# Tuning a nanobody against an archaeal Mrr domain protein

The target was an archaeal protein containing a type IV restriction endonuclease Mrr domain, and its sequence here may cover just one domain.

Target sequence: MSRGSLIELASKYFRQNGYTIEKDAVLEGISGLPRKFDMVIRKGKEQHSVWIKDWKRTVGVNIVINMDKASEDVGFPKPVMISDKFSGHAKAYANRRGITLLSKRQILRMLG

Starting nanobody: QVQLVESGGGLVQPRGSLRLSCAASGFSNSAVLMSWYRQAPGKEREMVSTIETFDDNTNYSDSVKGRFTISRDNAKNTVYLHMNSLKPEDTAVYYCNADTLDDDPWGQGTQVTVSS

Modelled complex:
């Protein structure tokens, strides 16, 4: 990685955009289950749960669905997933559900 | 494949205004950055303005700050460039660019000419 780990790149991007970051968040869901997120980011009234998959393989739709379910359980709208590559099905699901998918390349471009 | 179509270019008098539109069609995977670039004769393509779709954060080149405004319509995957106080130096072909998860497509461009 040219600028450090994906979690550190994502942190820099979110801070640049005015978010505060809670890393390694564990929240109790409405279901009573603990839900883990790599980050929870906050700006004003906005709250977003974040999963980060710092790996080379393509993220499949099941992983995005699992994040979506975890985010719904804690009442956080518009979750974010960050990885290198996403499958076509993952992208389609995310678009329908209002989930933001960010790639490492896109984060690097936006950090400029 | 995402296709970008620019429109709204034309001939305008100095201090005039124009609104450019960039419509995305085909597969749109929630482009995370939409941009306007321009290229004047004999010059390299340069960034004019960008908008990040996650939180609508905008950026402008120094040459257009205060005169141009980028905005977008969430429902239509359409980006606008509102150009005010136009100068002959703004004469260029204006290009739309999208940063999608798969690629970084460009439109064909729309000519803006500001008479001197």
């Amino acid at each position: 990685m040219s600028r450090g780990s994906l979690i550190e790149l994502a942190s820099k991007y979110f801070r640049q955009n005015g978010y505060t970051i809670e890393k390694d968040a564990v929240l109790e869901g409405i279901s009573g289950l603990p839900r883990k997120f790599d980050m929870v980011i906050r700006k004003g009234k906005e709250q977003h749960s974040v999963w980060i998959k710092d790996w080379k393989r393509t993220v499949g739709v099941n992983i995005v669905i699992n994040m979506d379910k975890a985010s719904e359980d804690v009442g956080f709208p518009k979750p974010v997933m960050i990885s290198d590559k996403f499958s076509g099905h993952a992208k389609a699901y995310a678009n329908r559900r209002g989930i933001t998918l960010l790639s490492k390349r896109q984060i690097l471009r936006m950090l400029g | 494949q995402v296709q970008l179509v620019e429109s709204g270019g034309g001939l305008v008098q100095p201090r005039g205004s124009l609104r450019l539109s960039c419509a995305a069609s085909g597969f749109s995977n929630s482009a995370v950055l939409m941009s306007w670039y321009r290229q004047a004769p004999g010059k390299e393509r340069e960034m004019v303005s960008t908008i990040e779709t996650f939180d609508d954060n905008t950026n402008y080149s120094d040459s257009v700050k205060g005169r141009f405004t980028i905005s977008r319509d969430n429902a239509k995957n359409t980006v606008y460039l509102h150009m005010n106080s136009l100068k002959p130096e703004d004469t260029a072909v204006y290009y739309c660019n999208a940063d999608t998860l798969d690629d970084d497509p460009w439109g064909q461009g729309t000519q803006v000419t500001v008479s001197s």

The site had a hydrophobic patch around target Phe14, Tyr19, Val80 and Thr100, bordered by Tyr13, Asn17 and Lys43. A target helix supplied Arg105, Gln106, Arg109 and Met110, and Lys91 added more positive charge. The nanobody's CDR2 loop covered the patch, CDR1 rested against the helix, and CDR3 met the arginines and Lys91.

Every structure and outcome here was a model prediction, not an experimental result. Residues are numbered sequentially along each chain, without an antibody numbering scheme.

## Trial 1: Asp102→Arg + Asp104→Gln

In CDR3, Asp102 formed a salt bridge with target Lys91, as did Asp104 with target Arg109. Carrying these changes, the nanobody was predicted to bind far more weakly than the starting design. It had no reliable pose, plausibly because acids facing a basic surface had given way to a neutral group and a repelling charge.

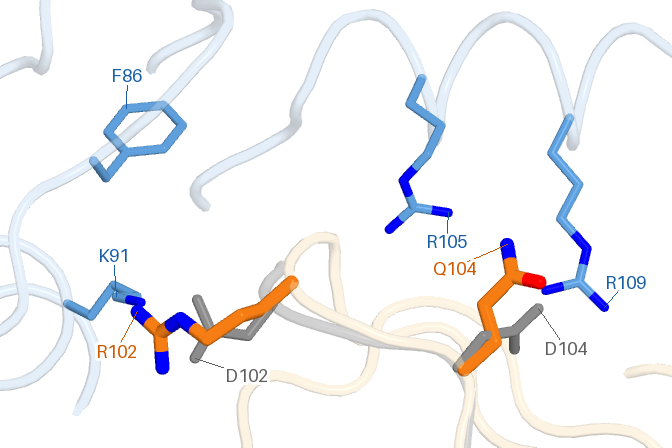
Asp102→Arg + Asp104→Gln laid onto the earlier pose, with old side chains gray, new ones orange, and target Phe86, Lys91, Arg105 and Arg109 blue. The close-ups each come from a single predicted structure, whose polar contacts are dashed; only those that persist from model to model count as bonds in the text.

## Trial 2: Glu52→Lys + Asp55→Ser

In CDR2, Glu52 hydrogen-bonded to target Tyr13 and lay against Met110, while Asp55 paired with target Lys43. The variant's computed affinity seemed lower than the running best's. Its placement was uncertain, but losing negative charge near target Lys43 may have hurt.

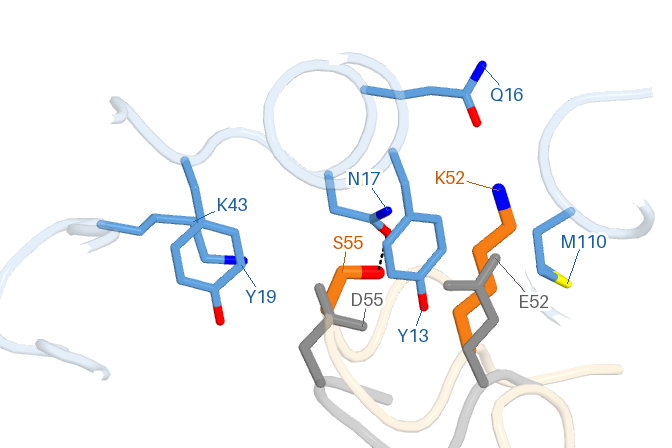
Glu52→Lys + Asp55→Ser with target Tyr13, Asn17, Lys43 and Met110.

## Trial 3: Val32→Leu + Asn97→Tyr

Val32 in CDR1 sat against target Leu102, Gln106 and Met110, and Asn97 in CDR3 grazed target Arg109. The predicted effect on binding was unfavorable. No dependable pose emerged. Both side chains grew, so crowding was one possible cause.

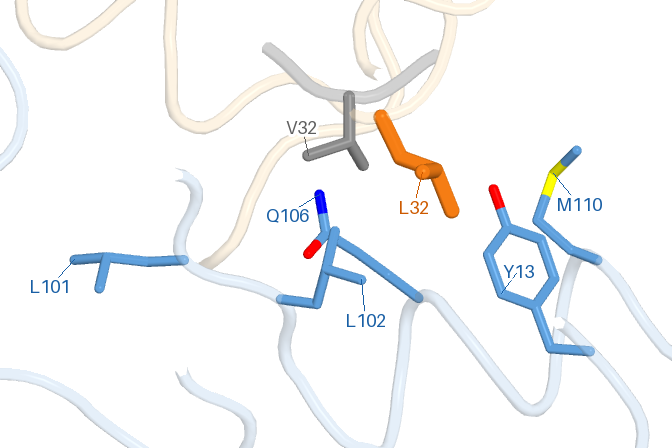
Val32→Leu with target Leu102, Gln106 and Met110.

## Trial 4: Ser35→Gln + Phe54→Gly

Binder Ser35 had no lasting target contact, whereas Phe54 in CDR2 nestled among target Phe14, Tyr19, Ile41, His48, Val80 and Thr100. In modelled binding, the running best held a large advantage. The variant could not be placed reliably, and glycine presumably left the hydrophobic patch uncovered.

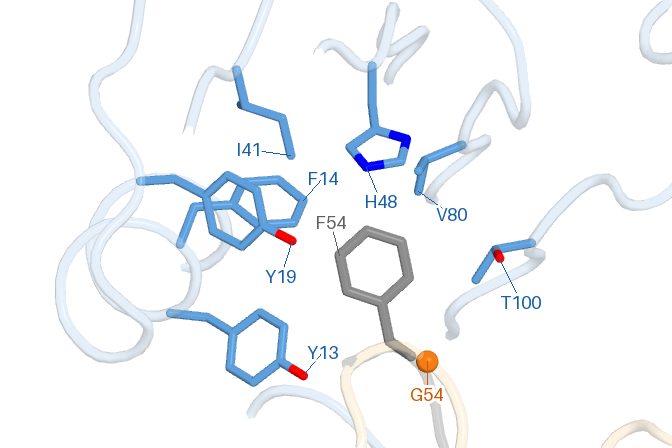
Phe54→Gly laid onto the earlier pose, with target Phe14, Tyr19, His48 and Val80.

## Trial 5: Ser35→Arg + Leu101→Tyr

Binder Ser35 lay outside the steady contacts, while Leu101 in CDR3 touched the target's Phe86, Lys91, Leu101 and Ser103. If these changes were made, the prediction ran, binding would be badly compromised. No clear pose showed why, though tyrosine may have been too bulky or the added charge unwelcome.

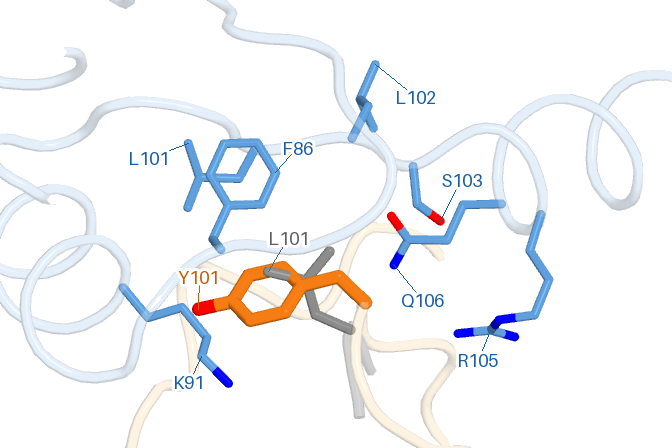
Leu101→Tyr with target Phe86, Lys91, Leu101 and Ser103.

## Trial 6: Val32→Ile + Phe54→Tyr

Binder Val32 leaned on the target helix, and binder Phe54 filled the hydrophobic patch. With both slightly enlarged, predicted binding came out far weaker than for the running best. The pose was unresolved. Burying tyrosine's hydroxyl could have been costly, as could fitting isoleucine's extra carbon.

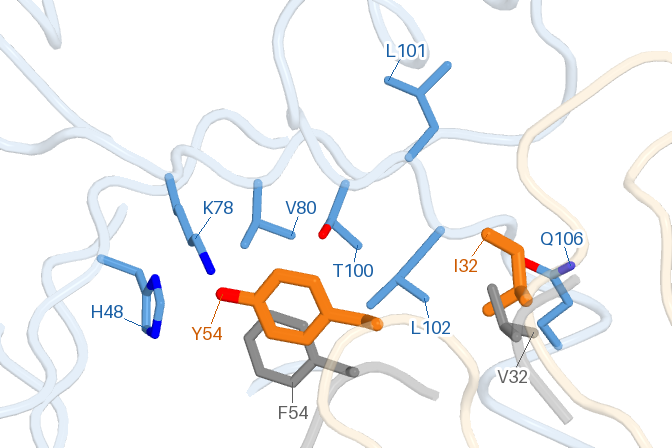
Val32→Ile + Phe54→Tyr with target His48, Val80, Thr100, Leu102 and Gln106.

## Trial 7: Phe54→Tyr + Asp102→Arg

Binder Phe54 occupied the patch, and binder Asp102 bridged to target Lys91. Carrying both changes, the nanobody was expected to be a far weaker binder than the running best. It found no convincing pose. Each change had appeared in an earlier losing pair, but neither had been tried alone.

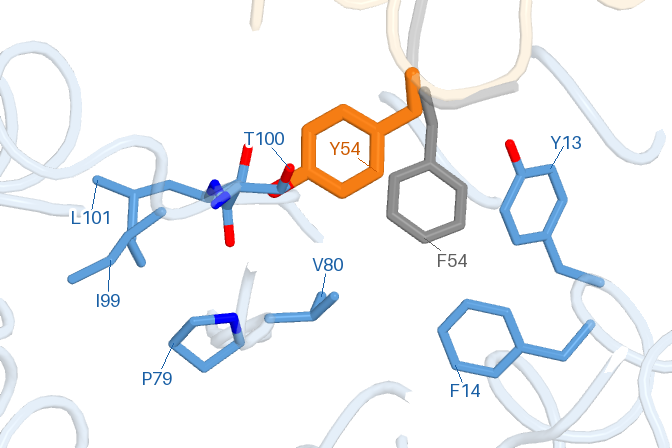
Phe54→Tyr laid onto the earlier pose, with target Tyr13, Phe14, Val80 and Thr100.

## Trial 8: Ser28→Lys + Phe54→Leu

Ser28 in CDR1 made no steady contact, while binder Phe54 spanned the patch from target Phe14 to Thr100. The variant's computed affinity appeared higher, and it became the running best.

Binder Lys28 brushed target Asn95, and Leu54 kept to target His48, Val80 and Thr100. Nearby, binder Glu52 gained a hydrogen bond to target Asn17 and packing against Tyr13, while binder Asp55 reached target Tyr19. A smaller hydrophobic residue may have let CDR2 settle closer, although the lysine could also have contributed.

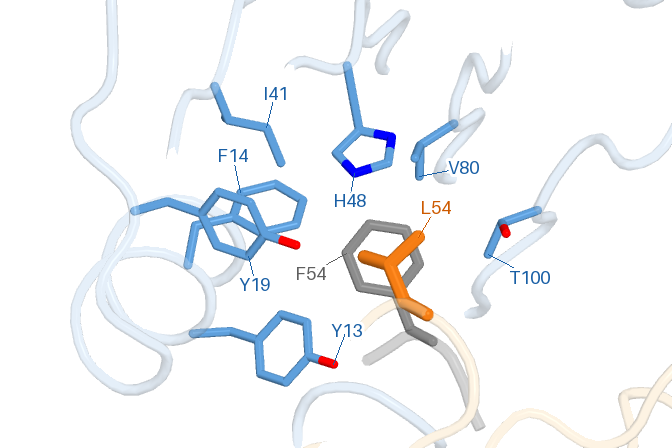
Phe54→Leu with target Phe14, Tyr19, His48, Val80 and Thr100.

## Trial 9: Glu52→Asp + Asp55→Tyr

Binder Glu52 now hydrogen-bonded to target Tyr13 and Asn17, and binder Asp55 met target Tyr19 and Lys43. These changes were predicted to be strongly unfavorable.

The shorter Asp52 retained only the bond to target Tyr13. Tyr55 lay against target Tyr13, Asn17 and Tyr19, but the salt bridge was gone, and CDR1 lost packing too. Aromatic contact apparently could not make up for the lost reach and charge.

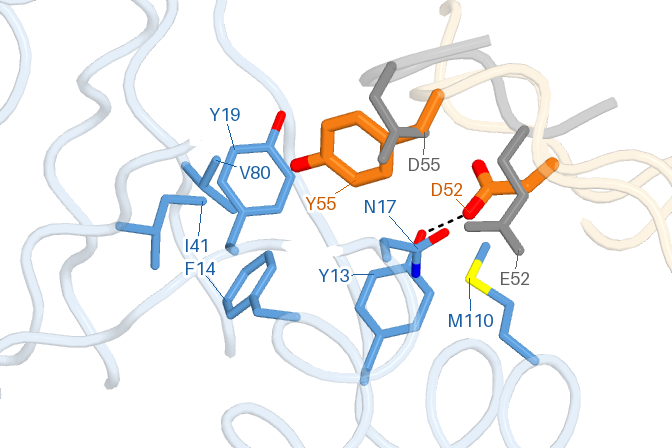
Glu52→Asp + Asp55→Tyr with target Tyr13, Asn17, Tyr19 and Met110.

## Trial 10: Val32→Ala + Glu52→Ile

Binder Val32 touched target Leu102 and Gln106, while Glu52 bonded to target Tyr13 and Asn17. The predicted binding comparison went heavily to the running best.

Ala32 only skimmed the target. Ile52 rested on target Leu102 and Met110, but its side chain could not hydrogen-bond, a likely cost. Binder Thr100 also lost its backbone bond to target Gln106.

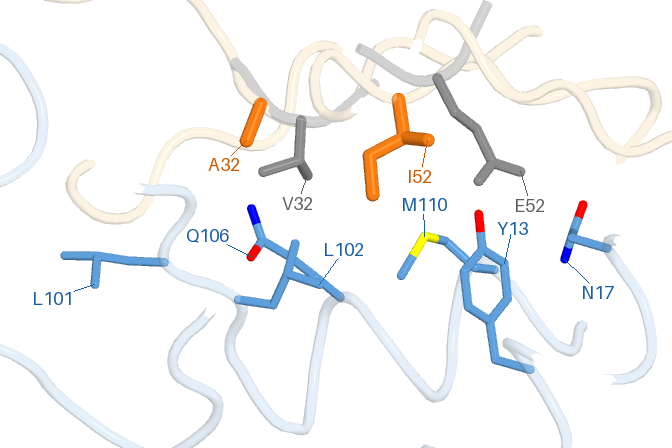
Val32→Ala + Glu52→Ile with target Tyr13, Asn17, Leu102, Gln106 and Met110.

## Trial 11: Asp99→Gln + Leu101→Asn

In CDR3, Asp99 paired with target Arg105 and Arg109 and hydrogen-bonded to Gln106. Binder Leu101 pressed against target Phe86, Lys91 and Leu101. Were both replaced, binding would be expected to suffer greatly. No trustworthy pose emerged, perhaps because polar asparagine suited the leucine's niche poorly.

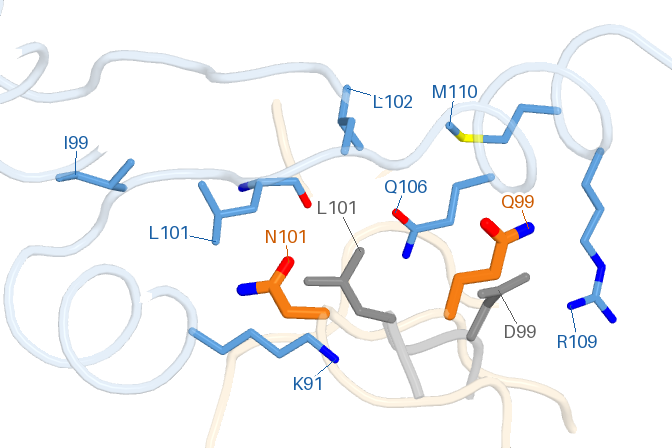
Asp99→Gln + Leu101→Asn with target Lys91, Leu101, Gln106 and Arg109.

## Trial 12: Val32→Ala + Asp99→Leu

Binder Val32 still touched target Leu102 and Gln106, and Asp99 still bridged to the target arginines. With these changes, modelled binding came out stronger, making this the running best.

Ala32 sat against target Gln106 and Met110. Leu99 lay along target Gln106 and Arg109, with a backbone hydrogen bond to the former, and binder Leu101 gained contact with target Leu102 and Gln106. Some packing was lost, including binder Leu54 on target Val80.

Arginine and glutamine have nonpolar stems, and covering them may have outweighed the lost salt bridges. Val32→Ala had also appeared in trial 10, suggesting that the partner change mattered.

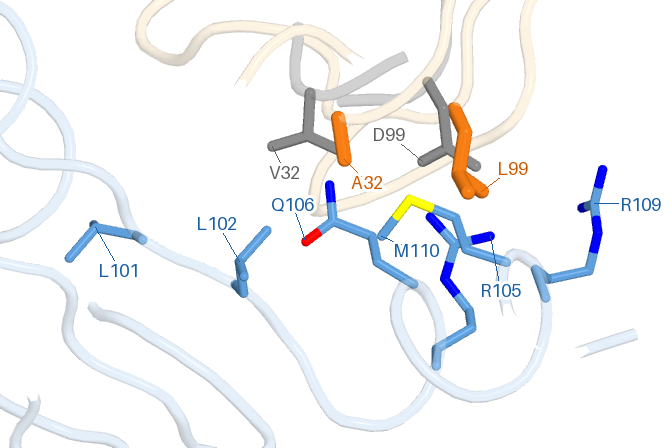
Val32→Ala + Asp99→Leu with target Arg105, Gln106, Arg109 and Met110.

## Trial 13: Asn57→Gln + Asp102→Ser

Asn57 in CDR2 lightly touched target Asn17, and binder Asp102 paired with target Lys91. Carrying these changes, the nanobody was predicted to bind far more weakly than the running best. Its pose was uncertain, but serine's inability to form a salt bridge offered a likely explanation.

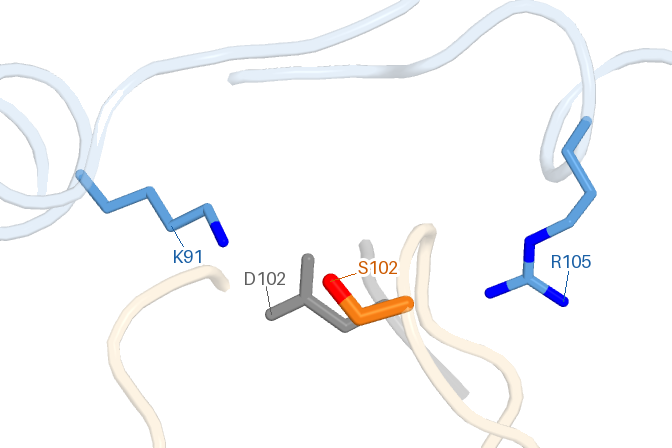
Asp102→Ser laid onto the earlier pose, with target Lys91 and Arg105.

## Trial 14: Thr100→Glu + Leu101→Thr

Binder Thr100 made backbone hydrogen bonds to target Arg105 and Gln106, and binder Leu101 fitted among target Phe86, Lys91, Leu101 through Ser103, and Gln106. Computed affinity seemed far lower than for the running best. There was no reliable pose. Threonine may have underfilled the niche, or glutamate may have disturbed the loop despite its complementary charge.

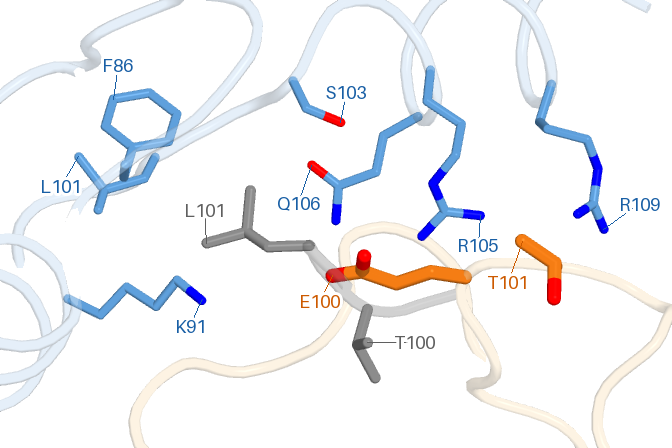
Thr100→Glu + Leu101→Thr laid onto the earlier pose, with target Phe86, Lys91, Arg105 and Gln106.

## Trial 15: Ala32→Ile + Leu54→Ile

Binder Ala32 contacted target Gln106 and Met110, and Leu54 contacted target Tyr19 and Thr100. The predicted effect on binding was unfavorable.

Ile32 added contact with target Tyr13 and Leu102, but Ile54 merely grazed the patch. Isoleucine branches closer to the backbone than leucine and may have fitted worse there, or the bulk at position 32 may have held CDR2 away.

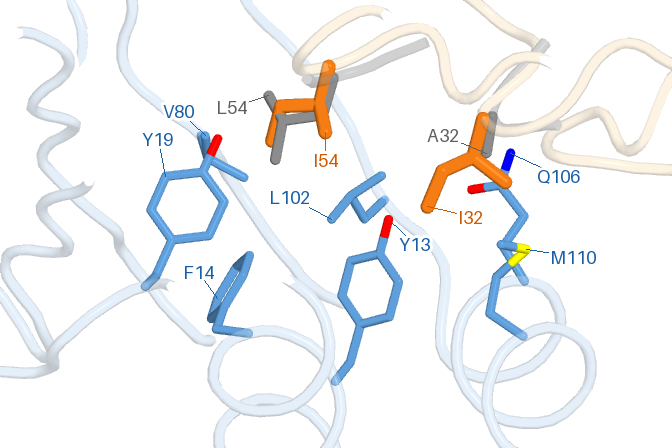
Ala32→Ile + Leu54→Ile with target Tyr13, Tyr19, Val80, Gln106 and Met110.

## Trial 16: Ser30→Thr + Asn57→Lys

Ser30 in CDR1 brushed target Asn95 and Gln106, and binder Asn57 just reached target Asn17. In predicted binding, the advantage went to the variant, which became the running best.

Thr30 only skimmed target Gln106, while Lys57 hydrogen-bonded to target Asn17. Lysine's longer reach was a plausible reason, though the changes were not separated.

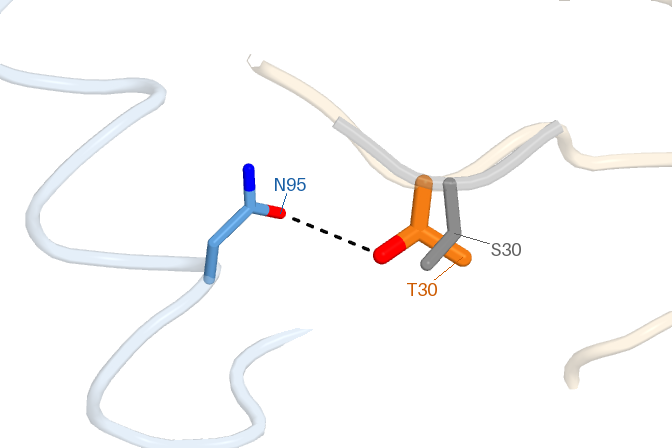
Ser30→Thr with target Asn95.

## Trial 17: Thr100→Val + Asp102→Asn

Binder Thr100 made backbone bonds to target Arg105 and Gln106, and Asp102 paired with target Lys91. If these changes were made, binding would be expected to weaken severely, so the running best stayed.

Both new residues made only glancing contact, and those bonds and the salt bridge disappeared. The replacements were close in shape to the originals, which pointed to polarity and charge as what held the loop in place.

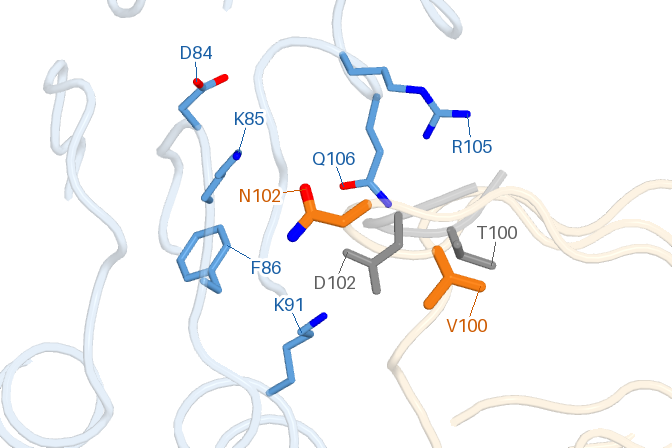
Thr100→Val + Asp102→Asn with target Phe86, Lys91, Arg105 and Gln106.

## The final design

The best design came from trial 16 and carried Ser28→Lys + Ser30→Thr + Val32→Ala + Phe54→Leu + Asn57→Lys + Asp99→Leu. It was predicted to bind far better than the start, with a confidently modelled interface.

Final sequence: QVQLVESGGGLVQPRGSLRLSCAASGFKNTAALMSWYRQAPGKEREMVSTIETLDDKTNYSDSVKGRFTISRDNAKNTVYLHMNSLKPEDTAVYYCNALTLDDDPWGQGTQVTVSS

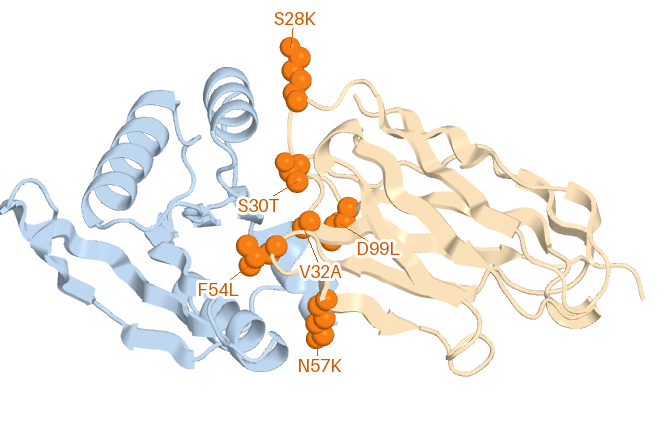
The final complex, with the target pale blue, the binder pale orange and side chains that differ from the start as orange spheres.

## What this target wants

Because changes came in pairs, preferences at single positions remained inferences.

In CDR3, the predictions favored leucine at binder position 99 against target Gln106 and Arg109, threonine at 100 with its backbone bonds to the helix, and leucine at 101 beside target Phe86. They also favored acids at binder 102 and 104, facing target Lys91 and the arginines respectively.

In CDR2, they favored Glu52 for reaching target Tyr13 and Asn17, a medium-sized hydrophobic Leu54 on the patch, Asp55 opposite target Lys43, and a long hydrogen-bond donor such as Lys57 near target Asn17. In CDR1, a small residue at 32 suited the helix when paired with Leu99.

The predictions argued against removing the acids at binder 52, 55 or 102, enlarging 32, replacing Thr100 or Leu101, or putting glycine, tyrosine or isoleucine at 54. Overall, they favored well-fitted leucines flanked by acids that met specific partners on the target.